Scientist: The target is a Bacteroidota protein containing a transcription elongation factor GreA/GreB C-terminal domain: MVKLKNLNNNSTMEYQIVSESEADLKQKKLSISTPIAKGLLGKVVGDKVEVKVPSGIMKFEILEISL

The starting minibinder is: SIDELVLLLDGFLAEQIHRAERGRPASLRALRQMRDLVEDGVRRATSPRDIRRARIARRVVRRAARQIEAGSRDLARALRRIRRRAERAFARVQ

This is the structural model for those sequences.
């Protein structure tokens, strides 16, 4: 489980990063192969992450990491 | 939120491109889920900007669905083109 703060609008989001076979968009289980999951690799709480999406660059701060 | 919808849409496209590059079939379950998410986004959007972004997202999913369901010969290339078009469309929304 990773809790993120969207720095553009201050909303929070929670996702579980899983294998491709376990991915489930409605349960917020994101595949390790997605851009946001790749951007989280090697990061710790307090780190800022930028993810390029079709609408631009989304900026997040990692609020929580739990296993 | 529509920001989250756009993030999930990009993740969906990236995942289907990745699967296609590895010779894996597209996920029809993920497509169905993404369809549901964009319809919910269109229904819930309240500001003019969010309504425009939700409608773009729905159009992008519809285009992706056509390529996936038709069994496009080079799905990764088709989906990359759709992803680039989405980028341009979102850029026009303030």
């Amino acid at each position: 489980m990773v809790k993120l703060k969207n720095l553009n609008n201050n909303s929070t989001m929670e996702y579980q990063i899983v294998s491709e076979s376990e991915a489930d968009l409605k349960q917020k289980k994101l595949s390790i192969s997605t851009p946001i999951a790749k951007g989280l690799l090697g990061k710790v709480v307090g780190d800022k992450v930028e993810v390029k999406v079709p609408s631009g660059i989304m900026k997040f701060e990692i609020l929580e990491i739990s296993l | 939120s529509i920001d989250e919808l756009v993030l999930l849409l990009d993740g969906f496209l990236a995942e289907q491109i990745h699967r296609a590059e590895r010779g894996r079939p597209a996920s029809l379950r993920a497509l169905r889920q993404m369809r549901d998410l964009v319809e919910d986004g269109v229904r819930r959007a309240t500001s003019p900007r969010d309504i425009r972004r939700a409608r773009i997202a729905r159009r992008v999913v519809r285009r992706a669905a056509r390529q996936i369901e038709a069994g496009s010969r080079d799905l990764a290339r088709a989906l990359r083109r759709i992803r680039r078009r989405a980028e341009r469309a979102f850029a026009r929304v303030q």

Colleague: Every structure and outcome here comes from computational prediction, not from an assay.

Scientist: Take Glu4Tyr/Ala14Val, in the binder's first helix. Glu4 contacts target Met13, hydrogen-bonds to Tyr15 and pairs with Lys28, while Ala14 meets target Pro35. Do these mutations compromise predicted binding?

Colleague: Yes, they compromise it, and no reliable pose emerges. Tyrosine cannot keep the salt bridge and valine may crowd the proline, but their effects can't be separated.

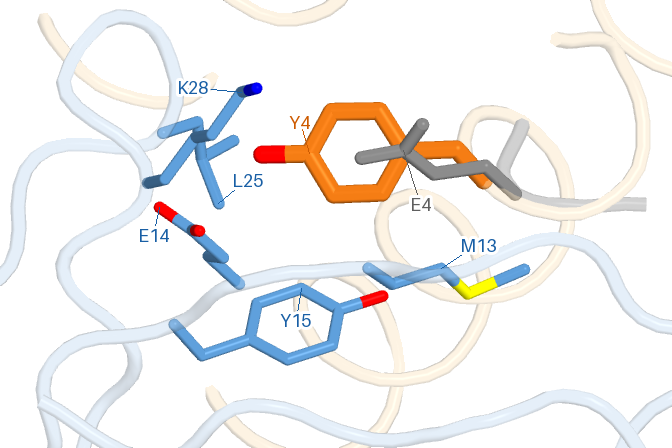
Glu4Tyr near target Met13, Tyr15 and Lys28, with the old side chain gray, the new one orange and target residues blue. Only one of the repeated predictions is pictured each time, with dashes for its possible hydrogen bonds; a bond that most other predictions lack is treated as absent in the text.

Scientist: Binder Gln33, in helix 2, hydrogen-bonds to target Asp24 and the Leu25 backbone, and lies against Leu25 and Lys26. Does Gln33His show enhanced predicted affinity over the parent, the best design so far?

Colleague: No, diminished, with an uncertain pose. A rigid ring probably can't reproduce both of the flexible amide's hydrogen bonds.

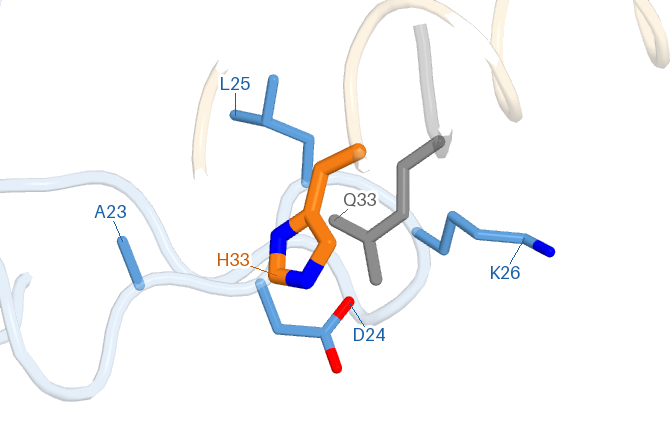
Gln33His beside target Asp24, Leu25 and Lys26.

Scientist: Binder Asp10 touches target Val53 and Pro54, and Phe90, in helix 4, touches Pro54 and Ser55. Any predicted benefit from Asp10Ala/Phe90Trp?

Colleague: None. It's a large liability, and the binder can't be placed confidently. Trimming one side chain and enlarging the other may spoil the fit around that loop.

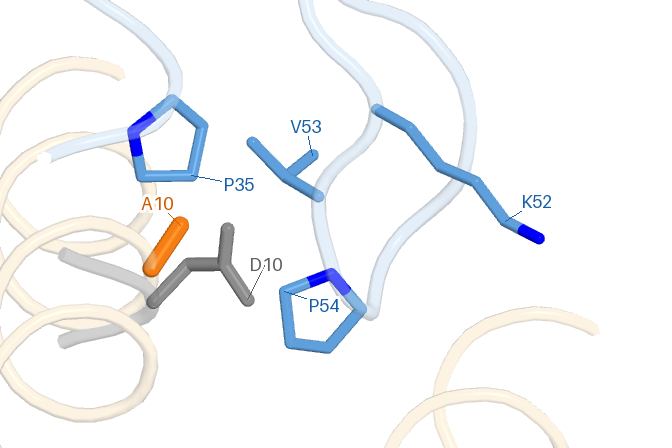
Asp10Ala near target Lys52, Val53 and Pro54.

Scientist: Back to the binder's glutamine against target Asp24 to Lys26. True or false: Gln33Glu makes a weaker predicted binder.

Colleague: True, it becomes weaker, without a dependable pose. Glutamate keeps the shape, but it can't donate hydrogen bonds and probably repels Asp24.

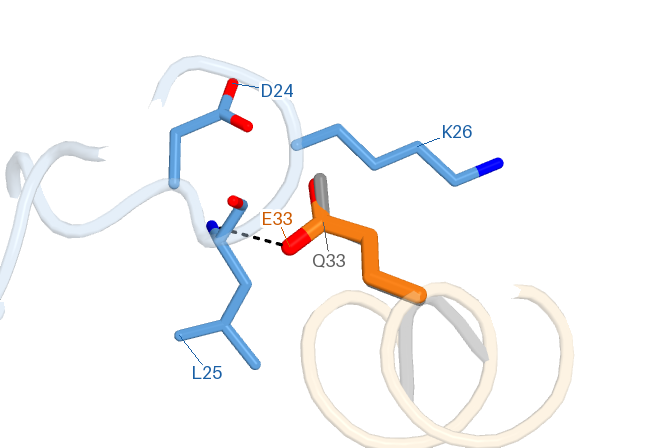
Gln33Glu beside target Asp24, Leu25 and Lys26.

Scientist: Is Gln33Trp/Glu87Tyr a predicted upgrade? Besides that glutamine, it replaces binder Glu87, which pairs with target Lys52 and touches Pro54.

Colleague: No, it's a downgrade, and the docking is unresolved. Both mutations put bulky rings where polar contacts were, so either could be responsible.

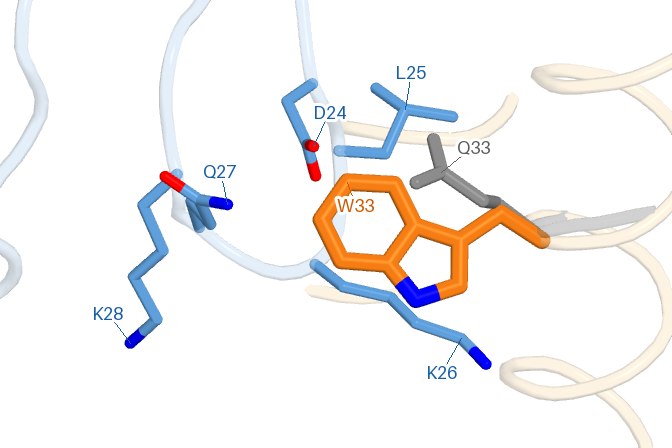
Gln33Trp, overlaid on the parent's pose, near target Asp24, Leu25 and Lys26.

Scientist: Glu4Tyr/Leu37Pro again replaces the glutamate facing target Tyr15 and Lys28, plus a binder leucine that grazes target Leu25. Does it compromise modelled binding?

Colleague: Yes, severely, leaving no trustworthy pose. Proline lacks the backbone hydrogen a helix needs, so it may distort helix 2, on top of the lost salt bridge.

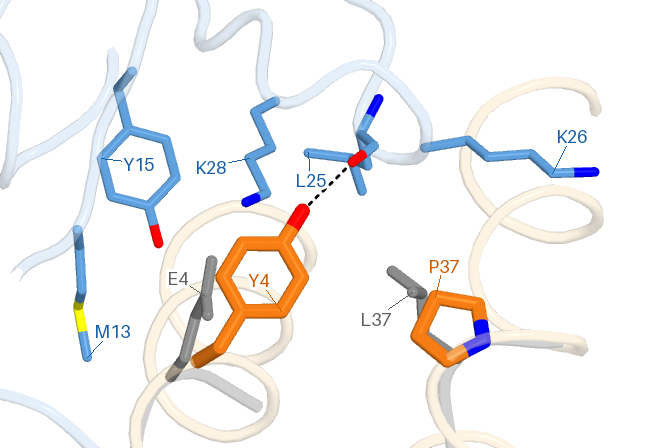
Glu4Tyr/Leu37Pro with target Tyr15, Leu25 and Lys28.

Scientist: Arg24, in a binder loop, forms a salt bridge with target Glu20. Does Arg24Glu show enhanced predicted affinity?

Colleague: No, comparable, so the parent stays. The new glutamate sits near Glu20's like charge, but binder Arg22 takes over the salt bridge, which may compensate. Elsewhere, binder Glu87 loses its pairing with target Lys52.

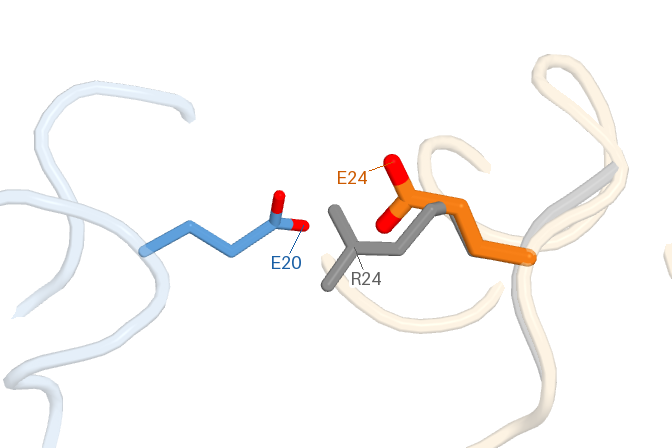
Arg24Glu near target Glu20.

Scientist: Binder Arg19 also pairs with target Glu20, and Leu37 only brushes target Leu25. Any predicted benefit from Arg19Lys/Leu37Tyr?

Colleague: No benefit, no harm, and it isn't kept. Both new residues make only glancing contact, and some packing elsewhere is lost. The Arg19 salt bridge seems dispensable, perhaps because Arg24 is nearby.

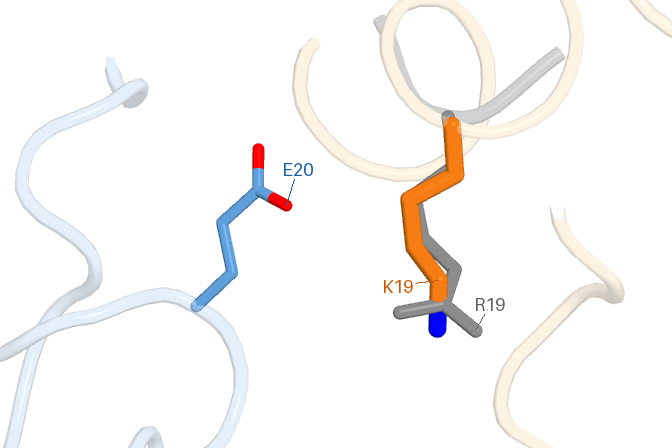
Arg19Lys near target Glu20.

Scientist: Binder Leu7 nestles among target Tyr15, Ile36, Met58 and Phe60, and Gly11 skims target Thr34 and Pro35. True or false: Leu7Asn/Gly11Met weakens predicted binding.

Colleague: True, and the pose is uncertain. Asparagine suits a hydrophobic patch poorly, and methionine may not fit the space glycine leaves.

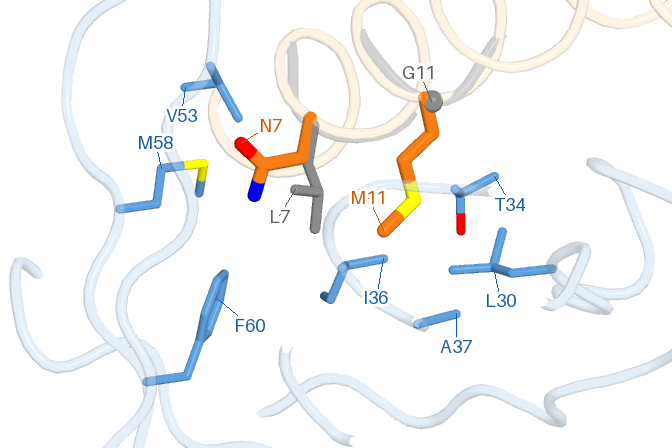
Leu7Asn/Gly11Met, overlaid on the parent's pose, with target Thr34, Ile36, Met58 and Phe60.

Scientist: Is Asp10Asn/Glu15Val a predicted upgrade? Binder Asp10 lies along target Val53 and Pro54. Glu15 hydrogen-bonds to target Ser31 and Ser33, close to the like-charged Glu20.

Colleague: Yes, it's an upgrade, and this candidate becomes the parent. Asn10 keeps its packing and adds a hydrogen bond to the target's Lys52 backbone. Val15 rests against Glu20, Ser33 and Thr34, probably relieving charge repulsion. The gain comes despite binder Glu87 losing its salt bridge.

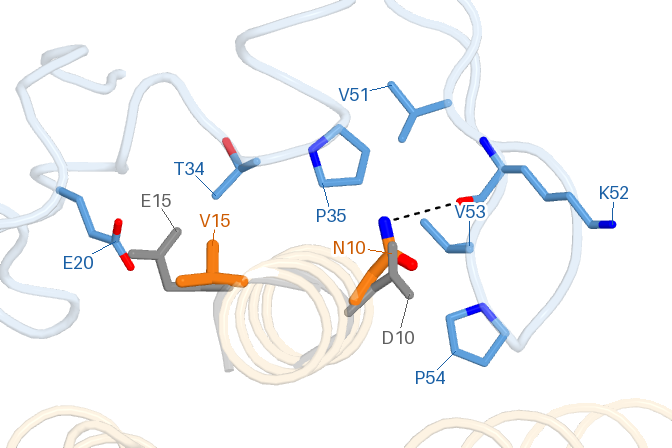
Asp10Asn/Glu15Val with target Glu20, Thr34, Lys52 and Pro54.

Scientist: Binder Leu28, in helix 2, has no stable target contact, and Glu87 now just touches target Pro54. Does Leu28Arg/Glu87Asn compromise predicted binding?

Colleague: Yes, it does. Arg28 stays clear of the target and Asn87 still meets Pro54, so the contacts don't explain the loss.

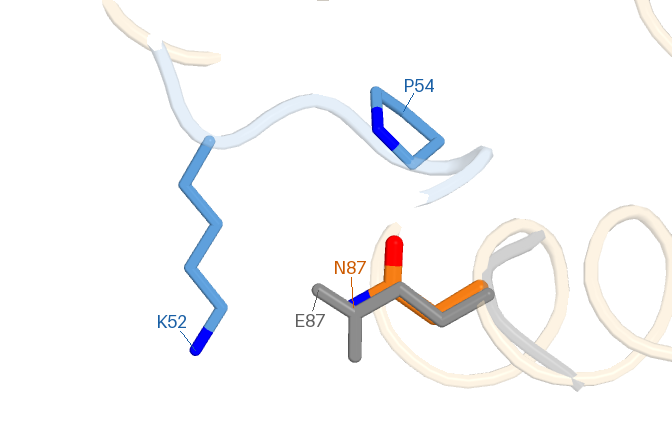
Glu87Asn near target Lys52 and Pro54.

Scientist: Binder Val6 touches target Val53, and Leu7 currently touches Tyr15, Met58 and Phe60. Does Val6Ile/Leu7Met show enhanced predicted affinity?

Colleague: Yes, greatly enhanced, making it the new parent. Ile6 reaches target Val53, Ser55 and Met58, while Met7 spans Met13, Tyr15, Ile36 and Phe60. Together, the longer side chains probably fill this hydrophobic surface better, though neither can be credited alone.

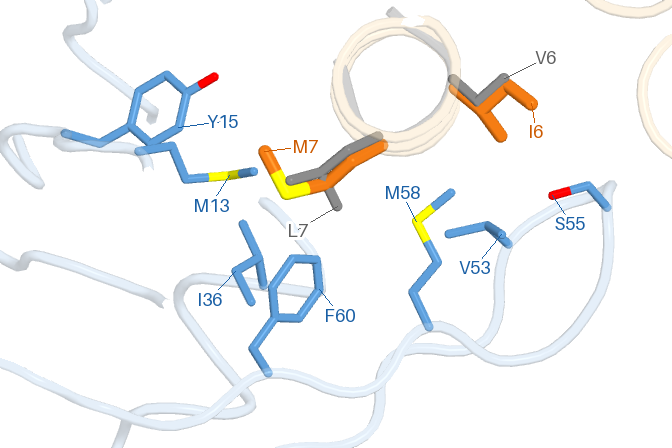
Val6Ile/Leu7Met with target Met13, Tyr15, Val53, Met58 and Phe60.

Scientist: Any predicted benefit from Asn10Asp, reverting the binder residue that hydrogen-bonds to the target's Lys52 backbone and touches Val53 and Pro54?

Colleague: None. It's a major liability. Asp10 retains only Pro54, and neighbouring contacts rearrange. This single mutation shows that Asn10 matters in this parent, probably because its amide can donate to a backbone carbonyl and aspartate cannot.

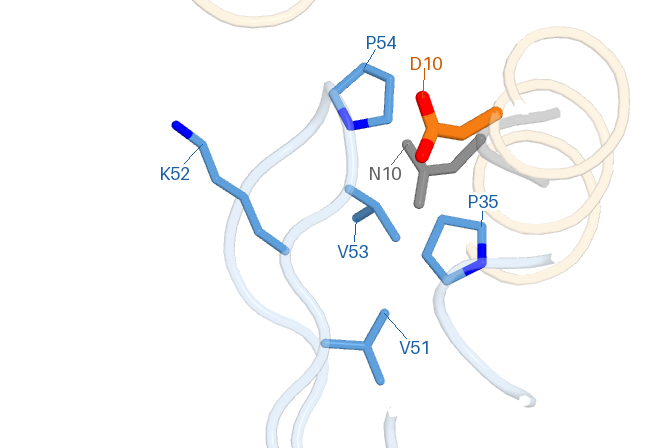
Asn10Asp beside target Lys52, Val53 and Pro54.

Scientist: Binder Gln33 still holds target Asp24 to Lys26, and Glu87 meets Pro54. True or false: Gln33Ala/Glu87Ile makes a weaker predicted binder.

Colleague: True, far weaker, with no convincing pose. Alanine can't make glutamine's side-chain hydrogen bonds, which fits the other losses at this position, although Ile87 may contribute.

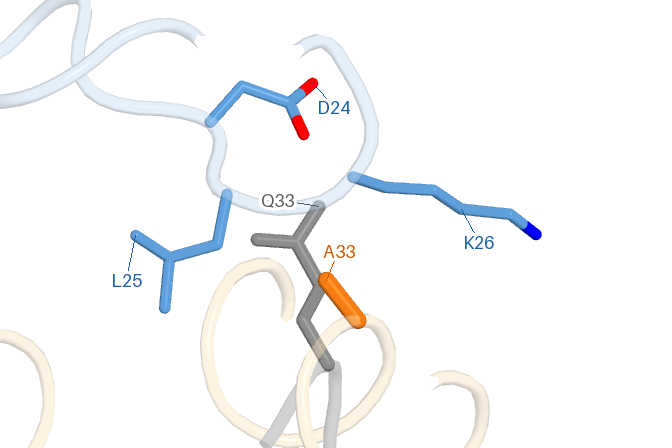
Gln33Ala beside target Asp24, Leu25 and Lys26.

Scientist: Binder Leu8 leans on target Tyr15, and Ala86, in helix 4, scarcely reaches target Pro54. Is Leu8Ile/Ala86Phe a predicted upgrade?

Colleague: No, it's a steep downgrade. Phe86 gains contact with Pro54, but Ile8 trades Tyr15 for Leu25, and binder Asp3 and Glu4 lose contacts. The start of helix 1 may be unseated, by either mutation.

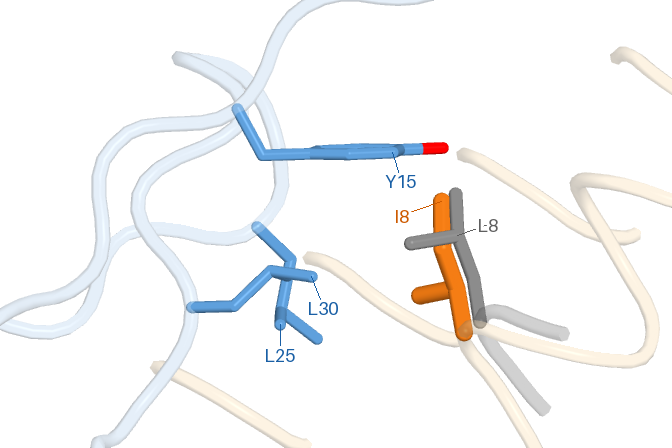
Leu8Ile near target Tyr15, Leu25 and Leu30.

Scientist: Asn10Asp/Val15Gly replaces the binder's link to the target's Lys52 backbone and the valine against Glu20, Ser33 and Thr34. Does it compromise predicted binding?

Colleague: Yes, heavily. The hydrogen bond disappears, and Gly15 hardly reaches Glu20 and Ser33. Asn10Asp alone is already very costly, so glycine's share is unclear.

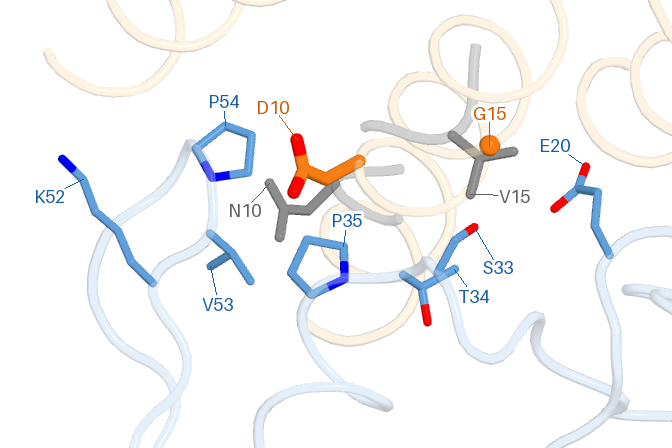
Asn10Asp/Val15Gly with target Glu20, Ser33, Lys52 and Pro54.

Scientist: Binder Asp3 hydrogen-bonds to target Asn6 and touches Met58, while Phe90 covers Pro54 and Ser55. Does Asp3Met/Phe90Tyr show enhanced predicted affinity?

Colleague: No, diminished. Met3 touches target Asn8 and Met58 but forfeits the hydrogen bond, and Tyr90 keeps phenylalanine's contacts. The lost bond is a plausible cause, though the added hydroxyl could matter too.

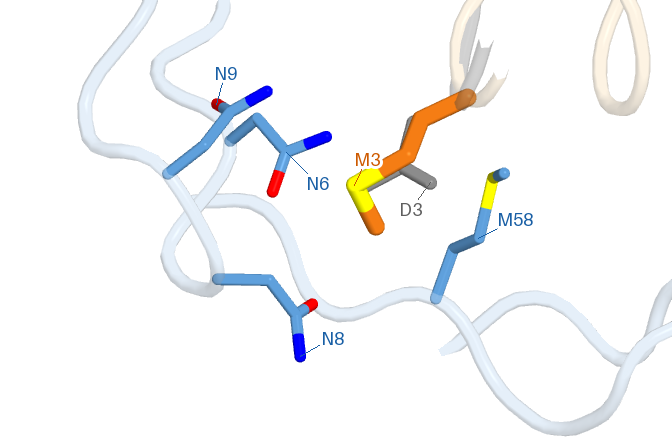
Asp3Met near target Asn6, Asn8 and Met58.

Scientist: Binder His18, in helix 1, makes no lasting target contact in this parent. Any predicted benefit from His18Gln?

Colleague: Yes, a predicted benefit, and it's kept. Gln18 hydrogen-bonds to the target's Ser33 backbone, probably because its flexible amide reaches where the ring doesn't.

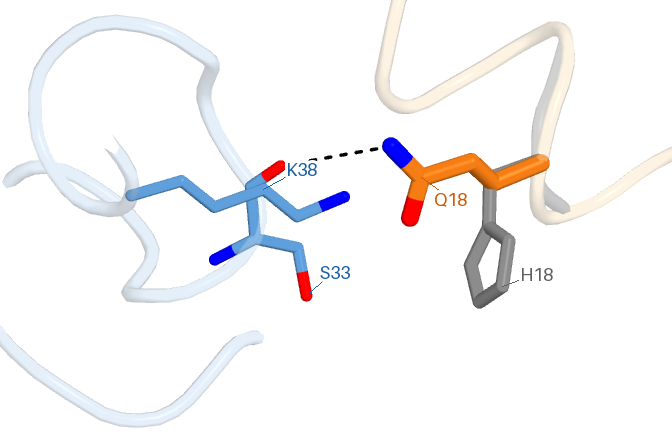
His18Gln near target Ser33 and Lys38.

Scientist: Which design comes out best overall?

Colleague: That last candidate, carrying Val6Ile/Leu7Met/Asp10Asn/Glu15Val/His18Gln. It has a confidently modelled interface and is predicted to bind far better than the start: SIDELIMLLNGFLAVQIQRAERGRPASLRALRQMRDLVEDGVRRATSPRDIRRARIARRVVRRAARQIEAGSRDLARALRRIRRRAERAFARVQ

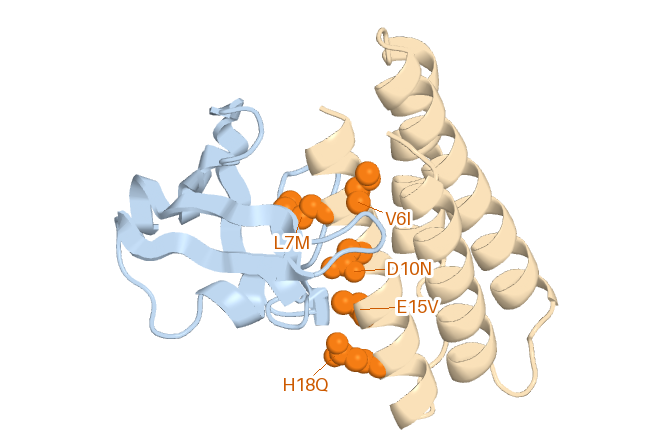
The final complex, with the target pale blue, the binder pale orange and side chains that differ from the start as orange spheres.

Scientist: So what does this target want from a binder?

Colleague: The predictions favor long hydrophobic side chains in helix 1, with Ile6 and Met7 covering target Met13, Tyr15, Ile36, Val53, Met58 and Phe60. They also favor neutral amides that can bond to the target's backbone: binder Asn10 to Lys52, Gln18 to Ser33 and Gln33 to Leu25. The best design puts uncharged Val15 beside target Glu20 and retains Asp3, Glu4, Leu8 and Phe90, though none of these is changed in isolation.

The clearest things to avoid are aspartate at binder position 10 and replacing Gln33. With less certainty, the predictions also discourage a polar residue at position 7, proline in helix 2 and extra bulk in helix 4 beside target Pro54. The individual salt bridges to target Glu20 appear more forgiving.